# Editing a minibinder against a BamE domain protein

The target is a bacterial protein containing an outer membrane protein assembly factor BamE domain.

Target sequence: MIACSRSFEHQPIGEGNVRMLVTAILLVGCAHVGSNFDATSLDWLREGTTKQEIQQKLGTPLRVGSDGGLPTWTYGYYEYRLFGDSNNKDLVLRFASDGTVKSWTFATTFPEEKKKLDPALQP

Starting binder: GLSEEKIERRIRRFLENSDPDDLEAFRRFIRELFKEDGEGEPSEREIRLAHKFFRNMRKSDPGIPPEHAAEALRQFLEAQ

Here is the predicted structure of the unmutated complex.
């Protein structure tokens, strides 16, 4: 799998520019928006978590919004590709009027993060 | 050349004021952008690949905000 953030240190084996062209096409084929936040660090997140705690761990949200007049924050990492499906993850936080987390939604297409969600979805 | 911020604003303005599914409008926009940036004429291949990237981006994320779409397309164009 060739990821958008993959280093150019991977060099095609062989001679001439043909193999470099193949590598460049793969690298040119994607872009990303947002920061690749660490989903394995979300066990601290619960109802009542404060905005200050969230900013300390995750930084500035990618988007700020409103749901029925109550604030929402979105942390996200979205890959966009020339061909095929894109991988993404996001964390949407919904706040109560007192500024603490009321609920949250985490979704991911990355296989390793999906494996970790299965345990988190168990009682 | 143009700064990253100016490129993103030009792309956002195009998205807000044009039908990005119109290949001819997209072609004119890319040619204007390259001219303003001092990059010379874009090839037909560069135009078609950028358009295909944009269409796949919208297919994958139909609700993508215009500012995010502009950032992603800028990254793709600069990687060409």
């Amino acid at each position: 799998m060739i990821a958008c953030s993959r280093s150019f240190e991977h060099q095609p084996i062989g001679e001439g520019n043909v193999r470099m062209l193949v590598t460049a096409i793969l690298l040119v084929g994607c872009a990303h928006v947002g920061s690749n936040f660490d989903a394995t660090s979300l066990d601290w997140l619960r109802e009542g978590t404060t905005k200050q705690e969230i900013q300390q761990k995750l930084g500035t949200p990618l988007r700020v919004g409103s749901d029925g007049g109550l604030p929402t924050w979105t942390y996200g990492y979205y890959e966009y590709r020339l061909f095929g499906d894109s991988n993404n993850k996001d964390l949407v936080l919904r706040f109560a009027s007192d500024g603490t987390v009321k609920s949250w939604t985490f979704a991911t297409t990355f296989p390793e993060e999906k494996k970790k969600l299965d345990p988190a979805l168990q009682p | 050349g143009l700064s990253e911020e100016k490129i993103e604003r030009r792309i956002r303005r195009f998205l807000e004021n044009s039908d990005p599914d119109d290949l001819e409008a997209f072609r004119r926009f890319i040619r204007e952008l390259f001219k303003e940036d001092g990059e010379g004429e874009p090839s037909e291949r560069e135009i078609r690949l950028a358009h295909k990237f944009f269409r796949n981006m919208r297919k994958s994320d139909p609700g993508i905000p215009p500012e995010h779409a502009a950032e992603a397309l800028r990254q793709f164009l600069e990687a060409q």

All structures and binding effects here are computed rather than measured, and they may be mistaken.

## 1. E to I at position 71

In the starting design, our first reference, E71 on the binder's helix 4 rests against target V33. What's the verdict on changing it to I?

Favourable: predicted binding improves. I71 keeps the V33 contact, and the binder settles a little differently. A branched hydrocarbon is probably a better neighbour for valine than a charged carboxylate. This mutant becomes the reference.

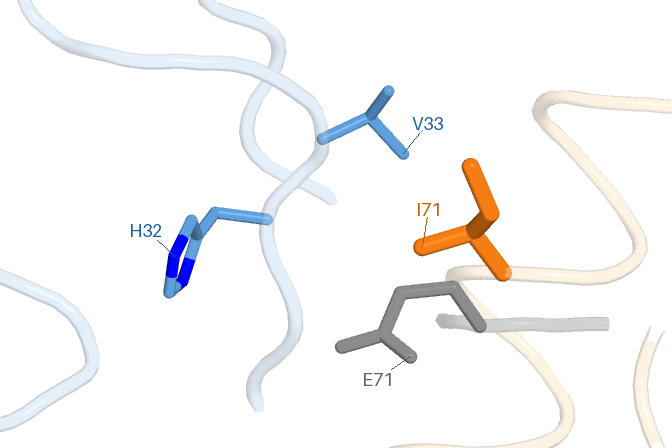
E to I at position 71 near target H32 and V33, with the old side chain gray, the new one orange and the target's residues blue. Only one of the repeated predictions is pictured each time, with dashes for its possible hydrogen bonds; the description keeps to bonds found in a majority of the models.

## 2. F to M at position 53

Binder F53, on helix 3, sits against target A31, Y80, R81 and L82. Consider replacing it with M. Does that raise, lower or preserve binding?

It lowers predicted binding. M53 reaches the same residues plus C30, but the binder moves and its N56 loses a hydrogen bond to the backbone of target R81. A flexible chain may support this arrangement less well than a flat ring. F53 stays.

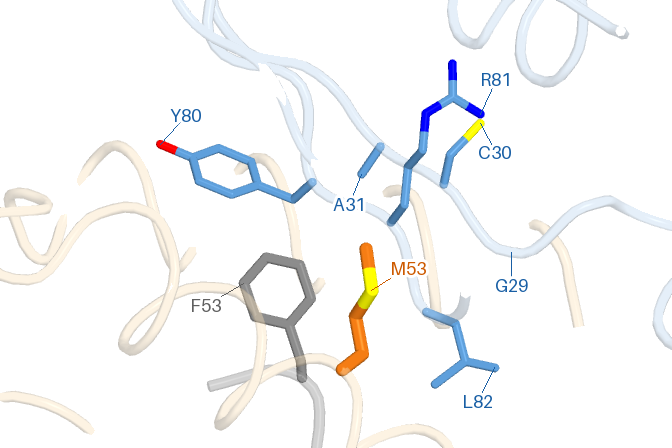
F to M at position 53, with target C30, A31, Y80, R81 and L82.

## 3. D to W at position 61

D61, in the binder's loop between helices 3 and 4, touches target Y80 and hydrogen-bonds to it. What does a W here do to the interaction?

It is predicted to loosen it greatly, and the mutant has no reliable placement on the target. Tryptophan cannot accept a hydrogen bond as aspartate does, and its bulk may also crowd the loop. D61 stays.

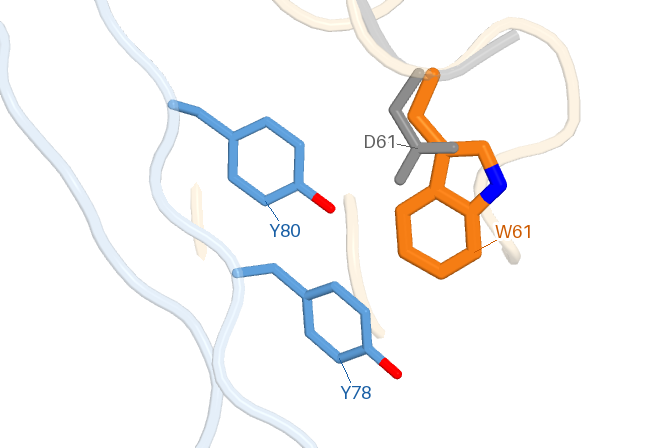
D to W at position 61, laid onto the earlier design's pose, with target Y78 and Y80.

## 4. F to L at position 53

Back to binder F53 and its patch of target A31, Y80, R81 and L82. What's the verdict on L?

Very unfavourable, with much weaker predicted binding and no trustworthy model of the complex. Leucine is hydrophobic too, so the site seems to need more than that, perhaps the ring's reach and flat face. We keep F53.

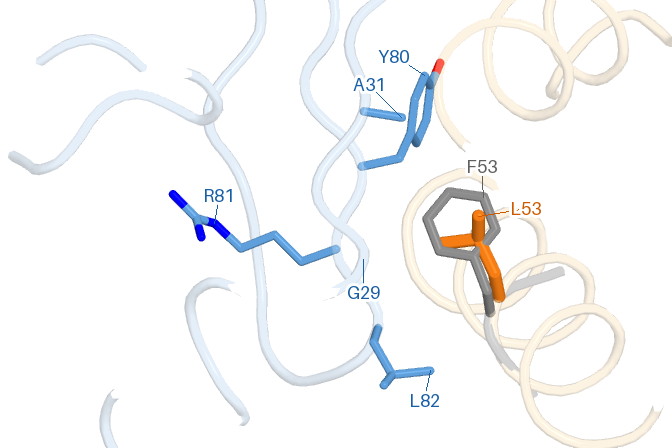
F to L at position 53, laid onto the earlier design's pose, with target A31, Y80, R81 and L82.

## 5. E to L at position 46

Binder E46, on helix 3, makes no consistent contact with the target. Consider an L in its place. Does binding rise, fall or hold?

It rises in the prediction. L46 has no lasting target contact either, but the binder repositions and its Q75 now lies against target H32. The effect looks indirect, perhaps through a steadier helix, though the contacts don't establish the cause. The edit joins I71 in the new reference.

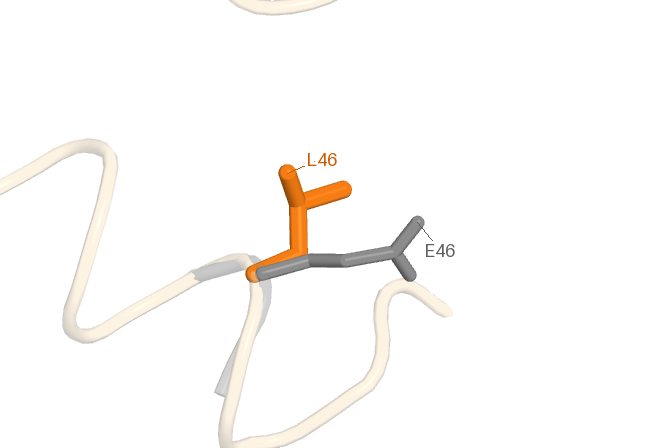
E to L at position 46, with no target residue close enough to be drawn.

## 6. H to D at position 68

In the current reference, H68 on the binder's helix 4 touches target V33 and Y78. What does switching to D do to the interaction?

Nothing notable; the predicted interaction holds. D68 keeps V33 and forms a salt bridge with target R63, but lets go of Y78, while binder Q75 stops resting against target H32. The new charge pair may simply offset the lost packing. The reference keeps H68.

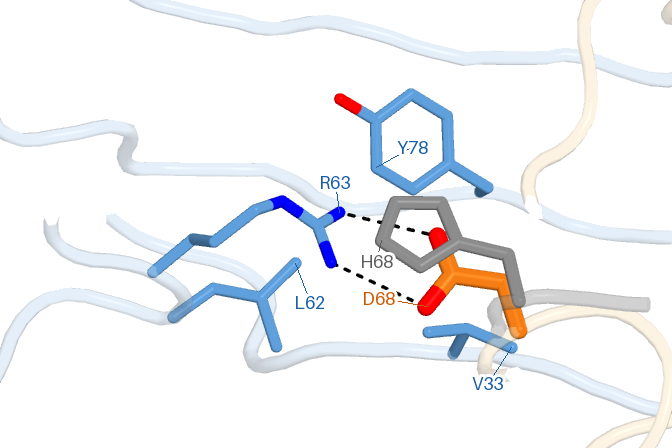
H to D at position 68, with target V33, L62, R63 and Y78.

## 7. H to P at position 68

What's the verdict on P for the same binder histidine, the one beside target V33 and Y78?

Strongly unfavourable: computed binding is far weaker, and the binder's position becomes uncertain. Proline lacks the backbone NH used in helical hydrogen bonding and restricts the chain, so it may distort this part of helix 4. The edit is dropped.

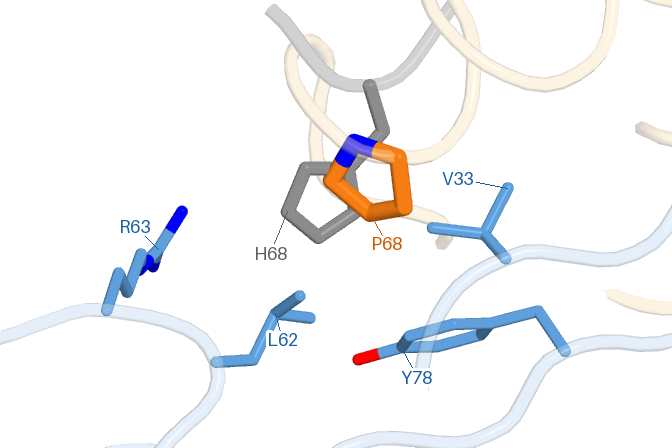
H to P at position 68, with target V33, L62, R63 and Y78.

## 8. H to I at position 68

Now consider I in place of binder H68, again facing target V33 and Y78. Does it raise, lower or preserve binding?

It lowers modelled binding, although I68 keeps both neighbours and adds target Y80. Binder Q75 loses its packing with target H32, but that also happened with D at no net cost. The position may prefer a polar side chain, given the charged target R63 nearby. H68 stays.

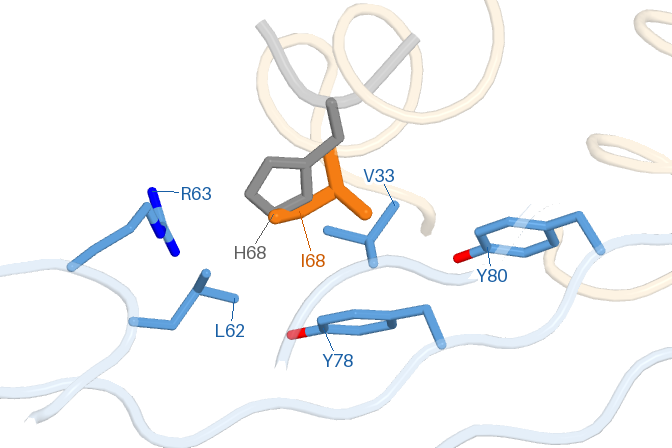
H to I at position 68, with target V33, R63, Y78 and Y80.

## 9. F to A at position 53

Binder F53 spans target A31, Y80, R81 and L82. What does trimming it to A do to the interaction?

It loosens the predicted interaction severely. A53 only grazes L82. Binder F76 picks up target C30, A31 and R81, while binder Q75 loses its packing with H32. A methyl group probably leaves a gap that the rearranged contacts cannot make up for. We keep the ring.

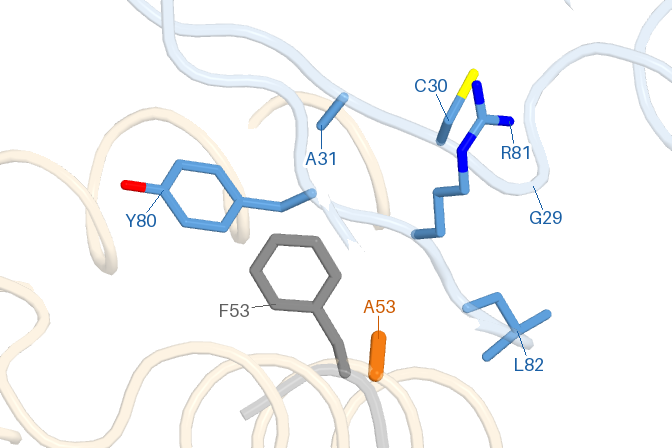
F to A at position 53, with target C30, A31, Y80, R81 and L82.

## 10. M to K at position 57

M57, on the binder's helix 3, lies against target Y80. What's the verdict on K?

Very unfavourable. Predicted binding drops sharply, and no dependable binding arrangement emerges. Lysine is long and flexible like methionine, but it likely brings a charge into a spot suited to nonpolar contact with the tyrosine ring. M57 stays.

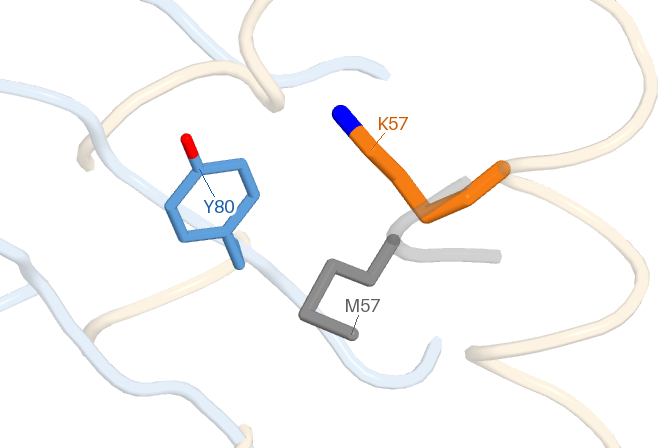
M to K at position 57, laid onto the earlier design's pose, with target Y80.

## 11. L to F at position 49

Binder L49, on helix 3, just brushes target L82. Consider the larger F. Does binding go up, go down or stay put?

It goes down in the prediction. F49 has the same faint contact with L82, so the extra bulk adds no useful packing there. The contacts don't explain the decline, and the reference keeps L49.

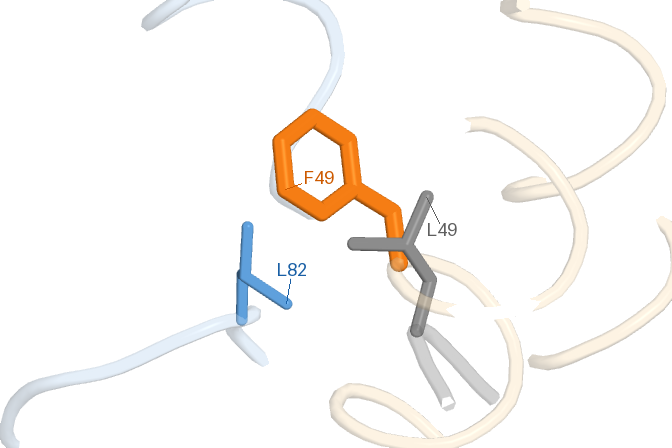
L to F at position 49, with target L82.

## 12. A to L at position 72

A72, on the binder's helix 4, sits against target Y80. What does an L here do to the interaction?

It is expected to loosen it a great deal. L72 touches target A31, H32 and V33 as well as Y80, and binder N56 gains a hydrogen bond to the L82 backbone. However, binder F53 comes away from target R81 and L82, and binder K52 from target F83. Leucine probably acts as a wedge, lifting helix 3 from its patch. A72 stays.

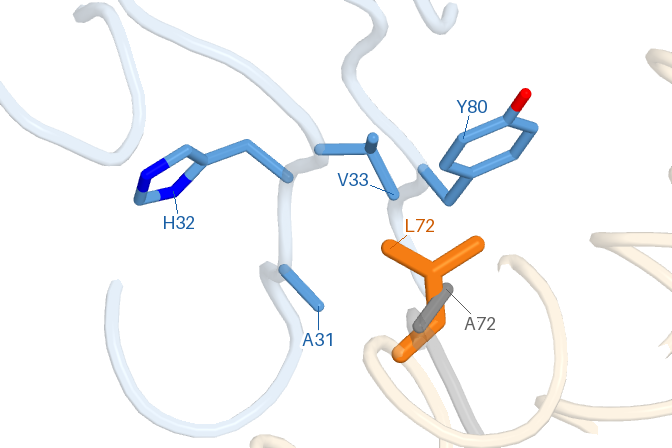
A to L at position 72, with target A31, H32, V33 and Y80.

## 13. F to Y at position 53

What's the verdict on Y, which adds a hydroxyl to the binder ring that contacts target A31, Y80, R81 and L82?

Strongly unfavourable, with far weaker predicted binding and no credible docked structure. The hydroxyl may lack room or a hydrogen-bond partner. Together with M, L and A, this suggests a site closely matched to phenylalanine's size, shape and nonpolar surface. F53 stays.

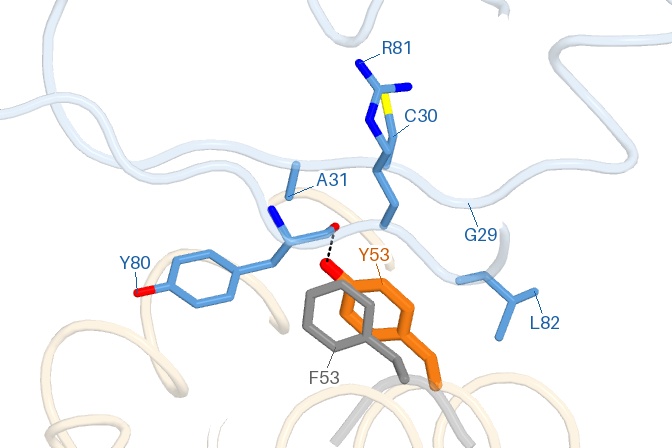
F to Y at position 53, with target A31, Y80, R81 and L82.

## 14. Q to A at position 75

Binder Q75, on helix 4, lies against target A31 and H32 and hydrogen-bonds to the H32 backbone. Consider A here. Does it raise, lower or preserve binding?

It lowers computed binding. A75 makes only glancing contact with target I2 and A31. Glutamine's reach and its amide, which can pair with the backbone of a target strand, are the likely losses. We keep Q75.

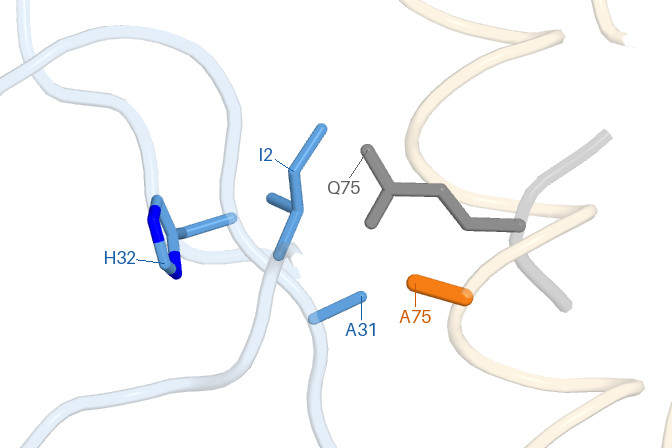
Q to A at position 75, with target I2, A31 and H32.

## 15. K to L at position 52

K52, on the binder's helix 3, leans on target L82 and F83. What does L do to the interaction?

Very little; predicted binding is about the same. L52 only skims L82 and no longer reaches F83, which suggests that lysine's packing on this loop contributes little. The reference keeps K52.

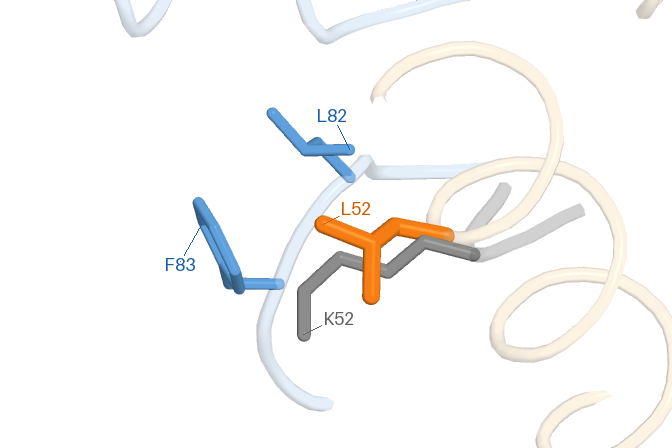
K to L at position 52, with target L82 and F83.

## 16. L to G at position 49

We return to binder L49 and its light touch on target L82. What's the verdict on G?

Unfavourable, with weaker predicted binding. G49 has only marginal contact with target L27 and L82. Glycine tends to destabilize helices, and since the larger F also did worse, leucine may suit the binder's own structure here. L49 stays.

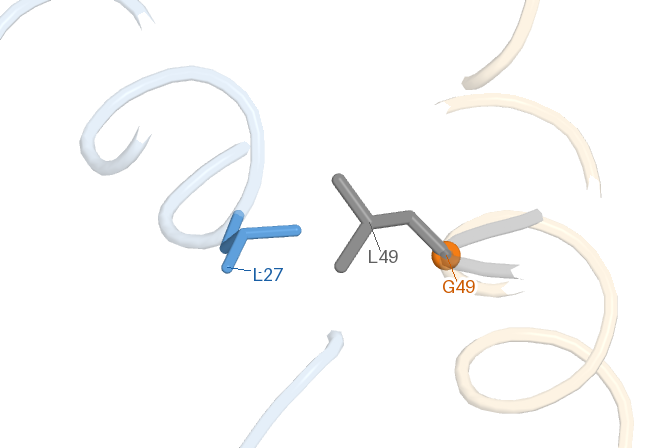
L to G at position 49, with the old binder laid onto the new pose and target L27 drawn.

## 17. M to V at position 57

Consider V for binder M57, the helix 3 residue against target Y80. Does binding rise, fall or hold?

It falls in the model, though less than with K. V57 still touches Y80, but binder N56 stops resting on target L82. Valine is nonpolar but short and less comfortable in a helix, so the site probably wants length as well as an uncharged surface. M57 stays.

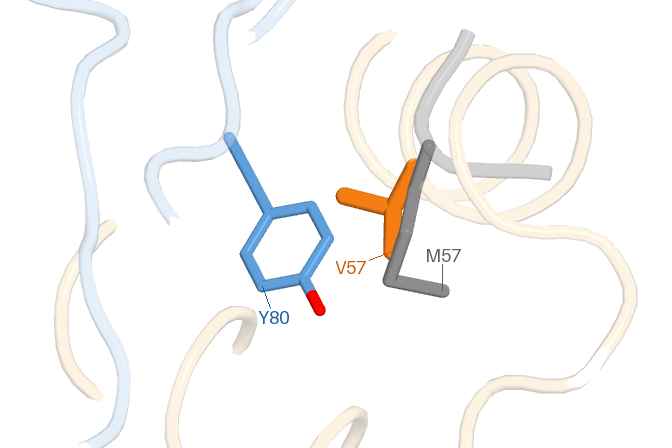
M to V at position 57, with target Y80.

## 18. S to F at position 60

Binder S60, at the end of helix 3, makes slight contact with target G84 and S86. What does F do to the interaction?

It tightens the predicted interaction. F60 lies across target Y80, S86, N87 and N88. Binder N56 moves its hydrogen bond from the backbone of target R81 to that of L82, giving up its packing on L82, and binder K52 releases target F83. The ring probably covers surface that serine could not reach, outweighing those losses. This mutant becomes the reference.

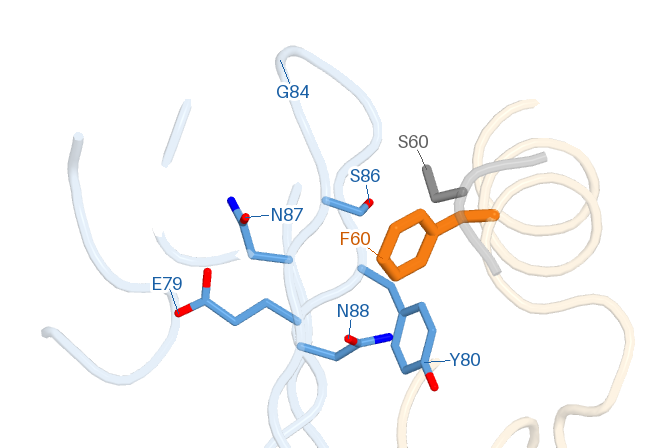
S to F at position 60, with target Y80, G84, S86, N87 and N88.

## What this target wants from a binder

The best design carries E to L at position 46, S to F at position 60 and E to I at position 71. Its predicted binding is far better than the starting design's, and its interface is modelled with confidence.

Final binder: GLSEEKIERRIRRFLENSDPDDLEAFRRFIRELFKEDGEGEPSERLIRLAHKFFRNMRKFDPGIPPEHAAIALRQFLEAQ

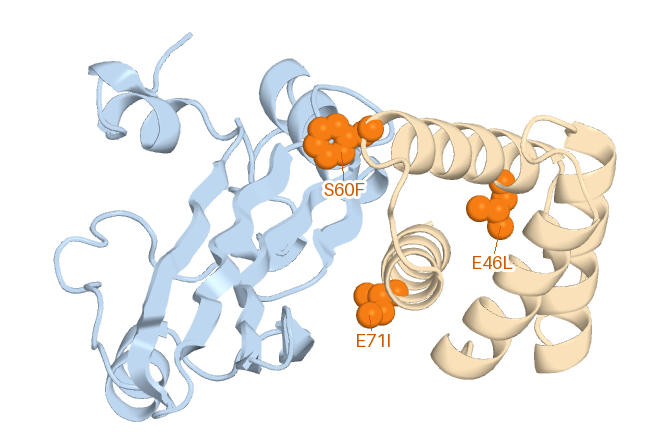
The whole final complex, with the target pale blue, the binder pale orange and the side chains that differ from the start as orange spheres.

The predictions favour a binder that surrounds target Y80, here with F53, M57, F60, D61 and I64. Position 53 wants phenylalanine, which also covers target A31, R81 and L82. Position 57 suits a long nonpolar chain, position 60 a broad ring, and position 61 a small hydrogen-bond acceptor.

On binder helix 4, the models favour hydrophobic I71 against target V33, a polar H or D at position 68, a small residue at position 72, and Q75 hydrogen-bonding to target H32. Binder N56 and Q80 bond to the target backbone at L82 and V28, and binder F76 touches target G29 and L82, though none of these was edited. Leucine is favoured at binder positions 46 and 49 despite little or no target contact, while position 52 takes K or L.

The predictions argue against replacing the binder's F53, putting a charge or a short chain at 57, adding bulk at 61 or 72, and placing proline at 68 or glycine at 49. Extra contacts seem to help only where there is room for them and F53 stays seated.